Scientist: How does a small helical protein hold on to a surface that mixes greasy side chains, positive charges and exposed backbone? It has to cover the nonpolar parts without leaving polar groups unpaired. Our target is a 2'-5' RNA ligase family protein from a Gammaproteobacteria bacterium.

Target sequence: MTARLRNHSLWLMPEEAARARLDRIIEDLSNTHRTPRFHAHVTLLARVLQPAHDVVAKTQALAIAGKLPQLSLTLGSLAMTNAYFLSLFAIVDPGDYLLAAHERLKSCFHVQSIGAFTPHLSLLYGKLAEVDKHAIVARLHRRYPERFTAREIAVFDTSGAPEHWRQVGSVALTEP

Starting minibinder: MEIRDSAFERLKRGSYEIKQASPEIRELIRRYVDGDADGALTPAEMARLQAFLKKYPKAREEVNAMANP

The two are predicted to dock like this:
Amino acid sequence: MTARLRNHSLWLMPEEAARARLDRIIEDLSNTHRTPRFHAHVTLLARVLQPAHDVVAKTQALAIAGKLPQLSLTLGSLAMTNAYFLSLFAIVDPGDYLLAAHERLKSCFHVQSIGAFTPHLSLLYGKLAEVDKHAIVARLHRRYPERFTAREIAVFDTSGAPEHWRQVGSVALTEP
Amino acid sequence: MEIRDSAFERLKRGSYEIKQASPEIRELIRRYVDGDADGALTPAEMARLQAFLKKYPKAREEVNAMANP
């Protein structure tokens, strides 16, 4: 009998100062609107269907080989859609290094995808009326960090509902 | 029946197109978003899923977002 594989996601984590600010925004919105909590991140790759230890080890090997450098991330405008995990988010400028990291990991883990890589940083998950999202955007009014470094990939088990997601590993990115 | 409260079950509840899809297509979507012991979709299965999602862009947007938390 084959054990059930878990979906893992590779998340770029903002450096501590930016992460703390973004996590506070996410937490405040979650409390106000009773929506799921989650950690501030940019999804670098998802649907990594391998055992957790293999995901961490292979990601670490790429970082040690200098293939996963620390990244400067720039948040652009806020956007919204009706999709559950893309409800309210900041657009992330994809830059050549971010795209290259995505492609290296996608190739390493043989992940197939149905769409283009569109990096973003979510502030809110789930359903909320458009008028309420517009009010959030107005209140935030550039009160979030617009540029920061990611020095770490967190490996999360993102199977199931957000309240069950858990970190299963971490990989330091290579200093440039 | 235990609804796993999985990504697929939430996706299905919110999508008419997915509810009306064939059992085969629904199973491919479930495997794509939830993960399963059967592993990644084969190239032929992926092509079949992609053909369905090409016909239904709203479902494609929802599946892509749900699969990339």

Colleague: Structures and binding changes here all come from computer prediction, not measurement. Each variant is compared with the baseline, the best design so far.

Scientist: Binder Arg30 sits near the target's like-charged Arg4. In the binder's last helix, Arg60 hydrogen-bonds to target Ile114's backbone, Glu61 grazes target Thr81 and Ala67 rests on target Arg47. Would R30K+R60N+E61K+A67T leave binding unaffected?

Colleague: No, predicted binding drops sharply. No reliable bound arrangement emerges, so contacts cannot identify the culprit.

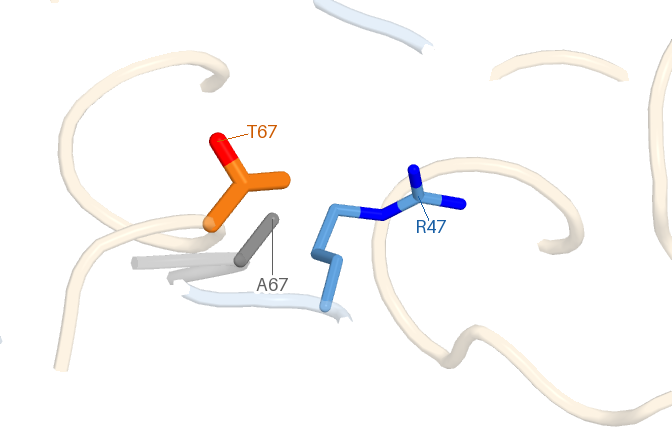
A67T beside target Arg47, with the old side chain gray, the new one orange and target residues blue. Only one of the repeated predictions is pictured each time, with dashes for its possible hydrogen bonds; a bond that most other predictions lack is treated as absent in the text.

Scientist: Does R30Y alone, removing that charge near target Arg4, make a weaker binder?

Colleague: Not weaker, just equivalent in the prediction. Tyr30 finds no lasting partner, while binder Asp36 gains a salt bridge to Arg4. The repulsion apparently costs little.

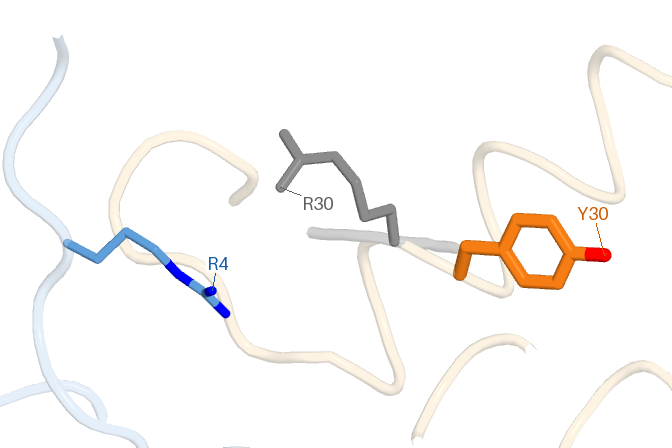
R30Y beside target Arg4.

Scientist: Binder Ala7, in the first helix, has no stable contact, and Leu41, in a loop, brushes target Gln112. What is expected of A7P+L41I?

Colleague: Probably improved binding, and this becomes the baseline. Pro7 lies against target Gly160, while Ile41 only skims the target's Arg47 and Gln112. A rigid ring may suit glycine's exposed backbone, though neither replacement is isolated.

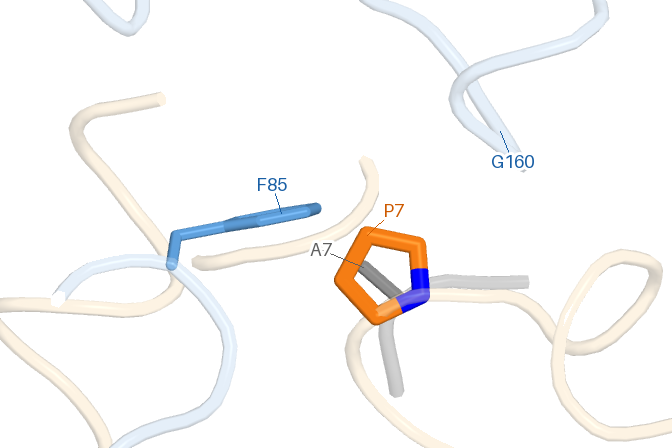
A7P with target Phe85 and Gly160.

Scientist: Binder Met66, in the last helix, leans on the target's Tyr84 and Phe85. Would M66K be preferred over the baseline?

Colleague: No, the baseline is predicted to bind far better. Lys66 keeps Phe85 but loses Tyr84, and binder Pro69 leaves Phe85. Bringing a charge into this aromatic patch probably costs too much in shed water.

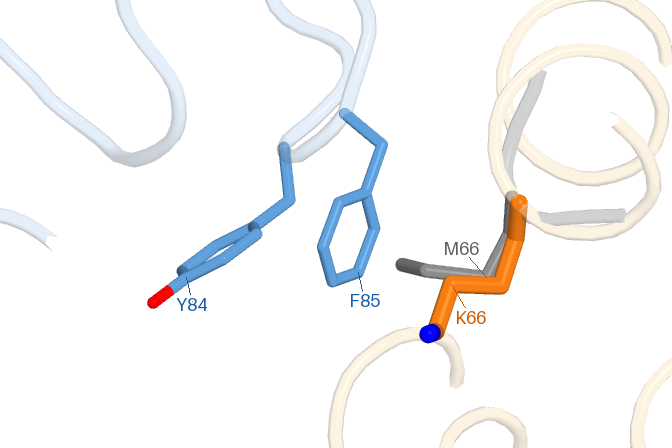
M66K with target Tyr84 and Phe85.

Scientist: Binder Tyr32, in the third helix, packs and hydrogen-bonds with the target's Arg47 and Ile114. Loop residue Gly35 grazes the target's Asn7 and Leu49. Would Y32E+G35F hurt the grip?

Colleague: Yes, it is predicted to weaken greatly. Glu32 forms a salt bridge with Arg47, and Phe35 reaches target Phe85 and Gly160 through Pro162. But the binder shifts, pulling its Leu53 and Asn64 off Ile114 and its Pro7 off Gly160. The new contacts seem not to repay that disruption.

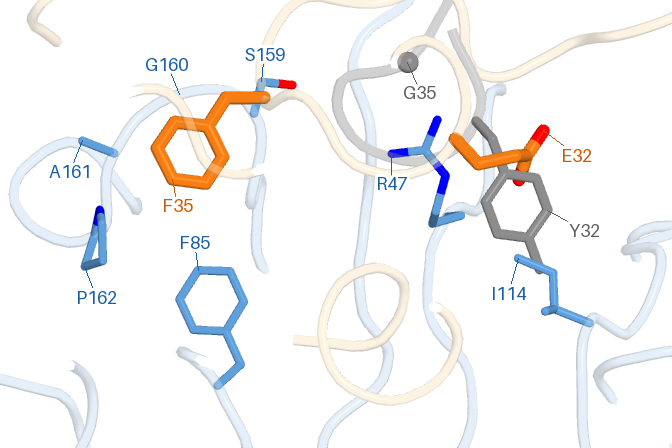
Y32E+G35F with target residues including Arg47, Phe85, Ile114 and Gly160.

Scientist: Binder Val33's backbone bonds to target Asn7, which Asp34 brushes. Binder Ala37 pairs backbones with target Leu5, and Glu61 grazes target Thr81. Is it true that V33L+D34G+A37L+E61K leaves binding unchanged?

Colleague: No, modelled binding falls. None of the new residues holds a stable contact. Losing the backbone bonds may matter, suggesting that side chains can disturb bonds they do not make themselves.

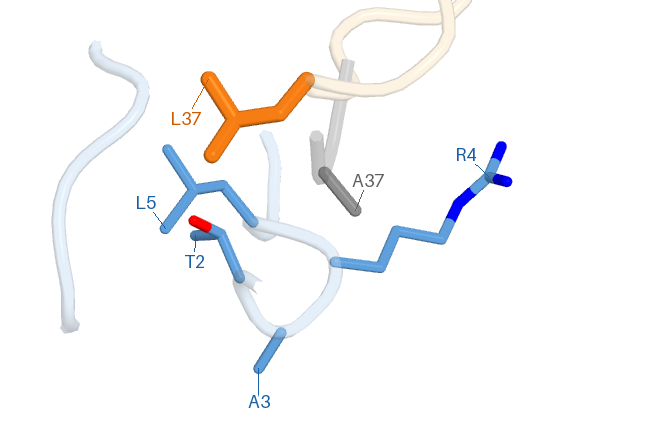
A37L beside target Thr2, Ala3, Arg4 and Leu5.

Scientist: Ile3, near the binder's N-terminus, has no regular partner. I wonder whether I3T weakens binding.

Colleague: It is predicted to be equivalent. Thr3 has no partner either, so polarity here seems to matter little.

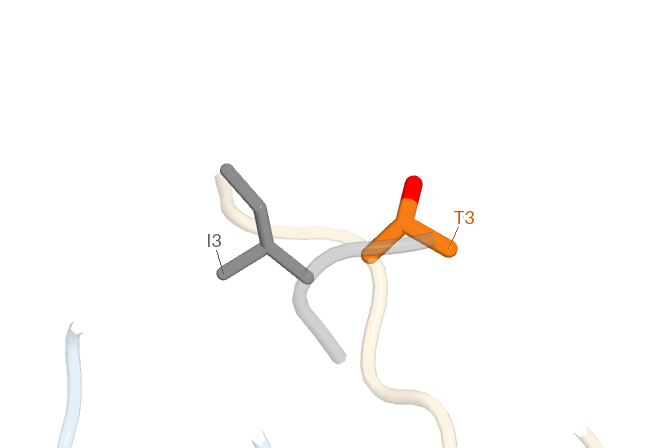
I3T with the old binder laid onto the new pose and no target residue close enough to draw.

Scientist: What should we expect from D38G? That binder loop aspartate only skims the target's Thr2 and Arg4.

Colleague: Probably unchanged binding. Gly38 makes no lasting contact, so the acid presumably contributes little despite the nearby arginine.

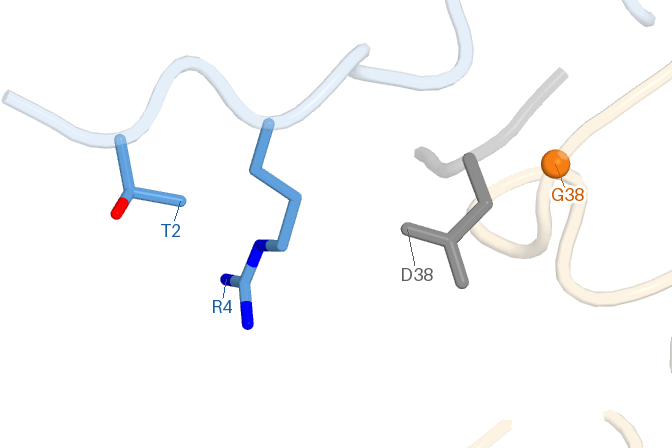
D38G near target Thr2 and Arg4.

Scientist: Binder Ile41 brushes the target's Arg47 and Gln112. Binder Gln50 and Arg60 graze target Ile114, and Asn64 rests on it. Would I41L+Q50K+R60K+N64K beat the baseline?

Colleague: No, neither is predicted to bind better. Leu41's backbone bonds to Gln112, Lys50 and Lys64 lie against Ile114, and Lys64 bonds to target Ala116's backbone. Binder Tyr32 loses its bond to Ile114, so gains and losses may cancel.

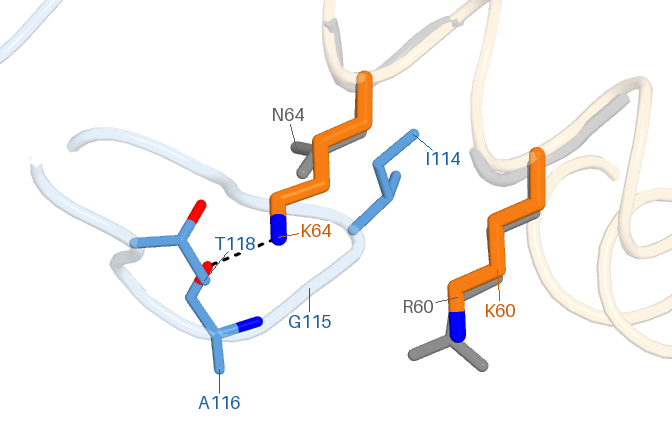
N64K+R60K with target Ile114, Gly115, Ala116 and Thr118.

Scientist: Would P7S+V33Y+G35V+D38H hurt the grip? Binder Pro7 covers target Gly160, Val33 bonds to target Asn7, and Gly35 and Asp38 make only glancing contacts.

Colleague: Yes, severely, the prediction says. Tyr33 reaches target Phe85 and Val35 meets Asn7, but Ser7 and His38 hold nothing. The binder shifts and its Met66 leaves the target's Tyr84 and Phe85. Added bulk around the loop may be displacing it.

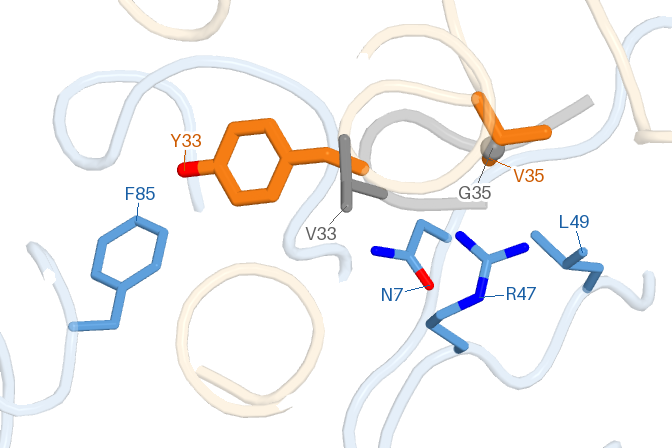
G35V+V33Y with target Asn7, Arg47, Leu49 and Phe85.

Scientist: Binder Met46, in the fourth helix, rests on target Gln112. Is binding indifferent to M46H?

Colleague: No, computed binding drops. Yet His46 keeps that contact and adds a hydrogen bond to target Ser113's backbone, so the contacts do not explain the loss.

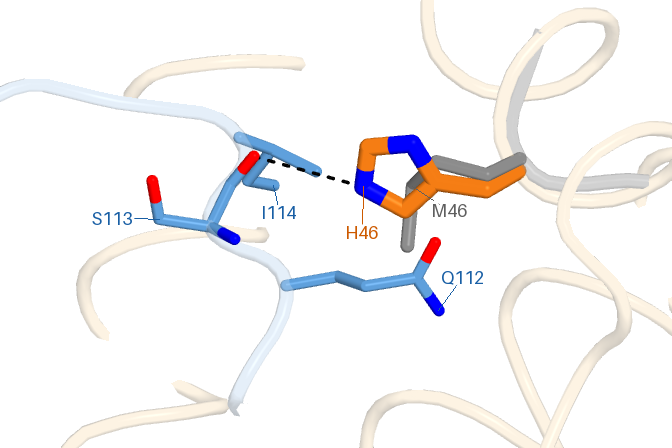
M46H with target Gln112, Ser113 and Ile114.

Scientist: Binder Ala37 pairs with target Leu5's backbone, and Ala67 sits against target Arg47. Does A37L+A67Y make a weaker binder?

Colleague: Yes, a much weaker one by prediction, with no dependable placement on the target. Crowding is conceivable, but either replacement could be responsible.

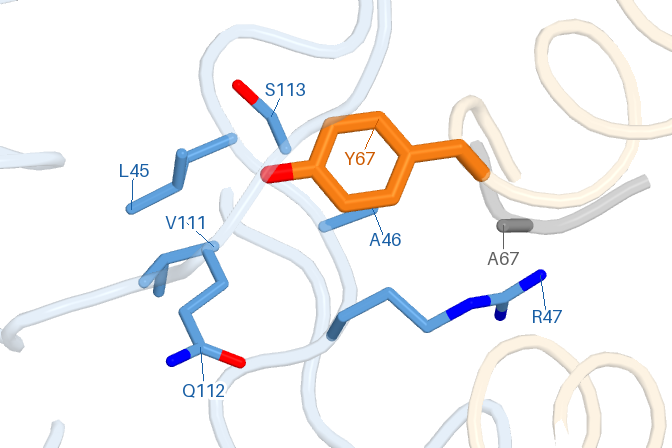
A67Y amid target residues including Ala46, Arg47 and Gln112.

Scientist: What is the expected outcome of P7V+D34G, changing the binder's proline on target Gly160 and its aspartate grazing target Asn7?

Colleague: Probably diminished binding. Val7 loses Gly160, Gly34 only brushes the target, and the binder moves, lifting its Ala65 off target Leu86. This fits a useful role for proline, although glycine could also loosen the third helix.

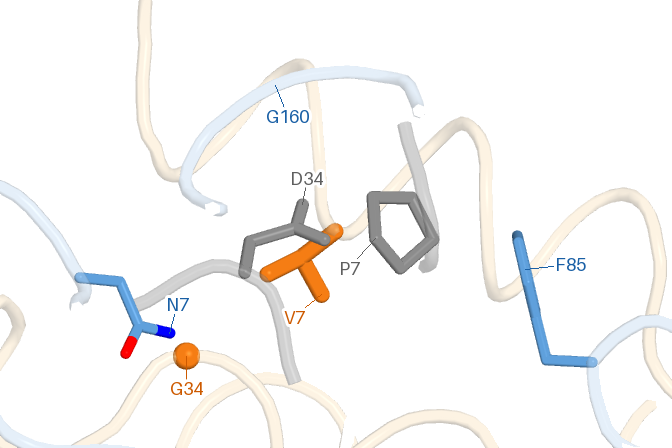
D34G+P7V with target Asn7, Phe85 and Gly160.

Scientist: Would V33M be preferred? It changes only the binder valine whose backbone bonds to target Asn7.

Colleague: No, the prediction favors the baseline. Met33 merely grazes Asn7, and binder Pro7 leaves target Gly160. Leucine and tyrosine also lose the Asn7 bond in their combinations, so compact valine may position this backbone better.

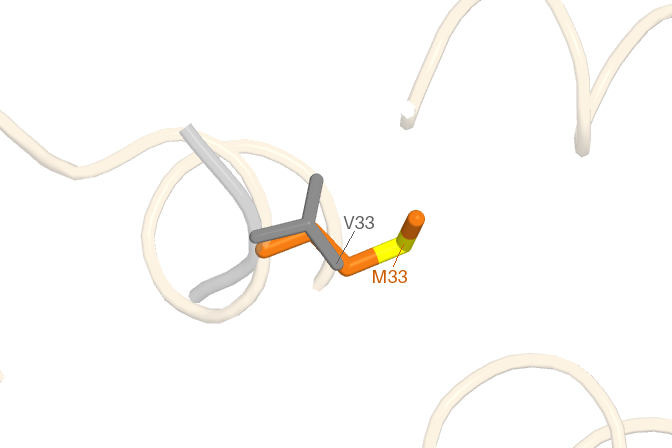
V33M, with no target residue close enough to draw.

Scientist: Binder Arg10, in the first helix, packs and hydrogen-bonds with target Tyr84. Ala37 pairs with target Leu5, and Ala40 has no stable partner. Terminal Pro69 bonds through its backbone to the target's Trp11 and Thr43, and lies against its Phe85, Thr158 and Trp165. Would R10Y+A37D+A40P+P69I hurt the grip?

Colleague: No, it is predicted to improve, giving a new baseline with a shifted pose. Tyr10 spans the target's Tyr84, Phe85, Ala161 and Pro162. Asp37 rests on Leu5, Pro40 brushes target Gln112, and Ile69 keeps proline's contacts while adding a backbone bond to target Ser9. Broader aromatic packing is a plausible contributor, but the credit cannot be divided.

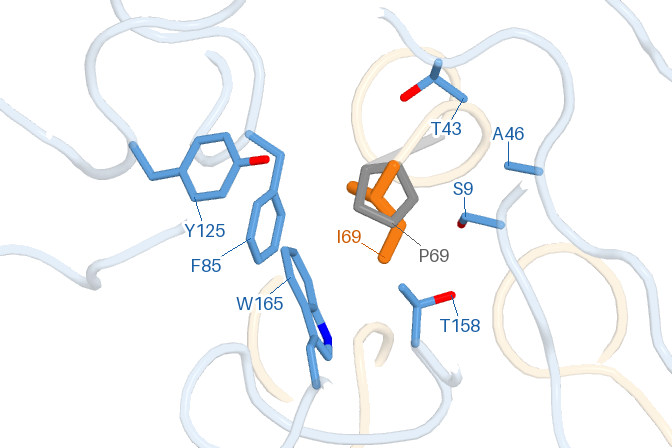
P69I among target residues including Ser9, Thr43, Phe85, Thr158 and Trp165.

Scientist: Binder Ala67 now both touches target Arg47 and bonds to it through the backbone. Is it true that A67E leaves binding unaffected?

Colleague: Yes, essentially, in the prediction. Glu67 forms no salt bridge with Arg47, instead meeting target Ser113 and bonding to the backbone of target Ile114 and Gly115. This looks like an even trade, and shows that a larger residue can fit.

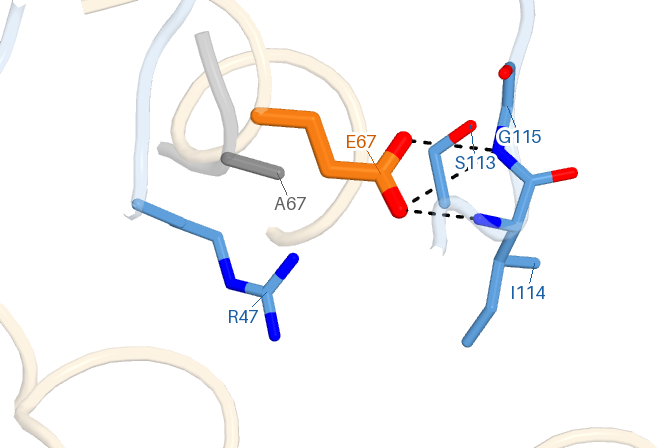
A67E with target Arg47, Ser113, Ile114 and Gly115.

Scientist: Binder Met66 now rests only on target Phe85. Might M66A weaken binding?

Colleague: It is predicted to be stronger, in fact, and becomes the baseline. Ala66 still touches Phe85, binder Pro7 joins it there, and binder Ile3 reaches target Ser159. A small nonpolar group may let the binder settle closer, without the charge lysine brings.

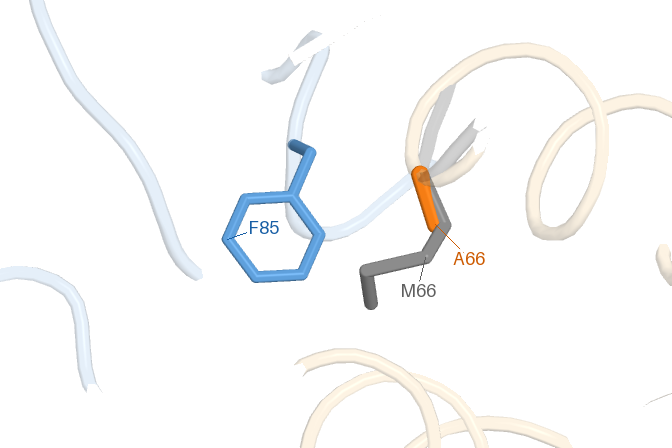
M66A beside target Phe85.

Scientist: Binder Gln50, in the fourth helix, now lies against target Ile114. What is expected of Q50K?

Colleague: Probably unchanged binding. Lys50 makes the same contact, presumably because either side chain offers a hydrocarbon stem.

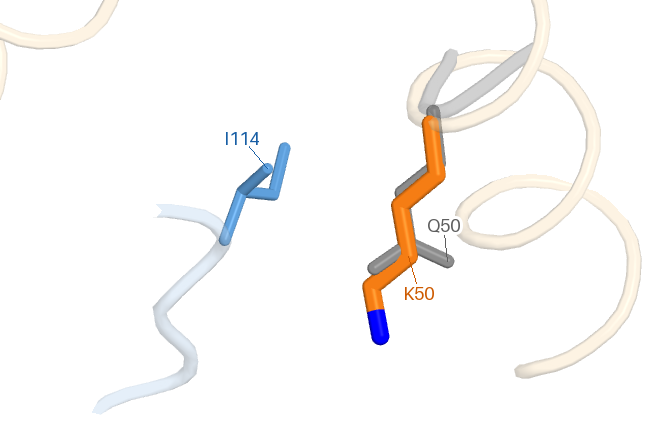
Q50K beside target Ile114.

Scientist: So which design is best overall?

Colleague: The one carrying A7P+R10Y+A37D+A40P+L41I+M66A+P69I. It is predicted to bind far better than the start, with a confidently modelled interface.

Final sequence: MEIRDSPFEYLKRGSYEIKQASPEIRELIRRYVDGDDDGPITPAEMARLQAFLKKYPKAREEVNAAANI

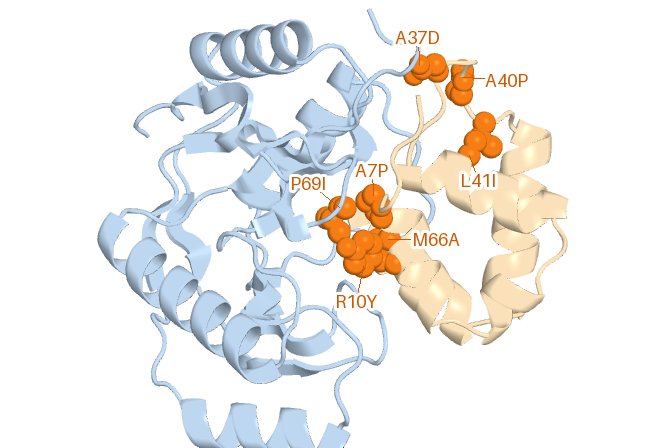
The final complex, with the target pale blue, the binder pale orange and side chains that differ from the start as orange spheres.

Scientist: What does this target want from a binder?

Colleague: The predictions favor covering two nonpolar patches. Around the target's Phe85 and its neighbors, they favor binder Pro7, an aromatic residue at 10 and small nonpolar residues at 65 and 66. Target Ile114 is covered by binder Tyr32, Met46, Leu49 and Leu53, with glutamine or lysine at 50.

Backbone bonds complete the modelled fit. Binder Val33 and Asp34 hold target Asn7, while nonpolar Ile69 bonds to the target's Ser9, Trp11 and Thr43 and nestles against its Trp165. Of these preferences, only those at binder positions 33, 46, 50 and 66 rest on single replacements.

The predictions discourage lysine at 66, histidine at 46 and longer side chains at 33, and less certainly bulk at 35 or leucine at 37. An added hydrogen bond or salt bridge does not by itself mean better predicted binding, especially when established packing is lost.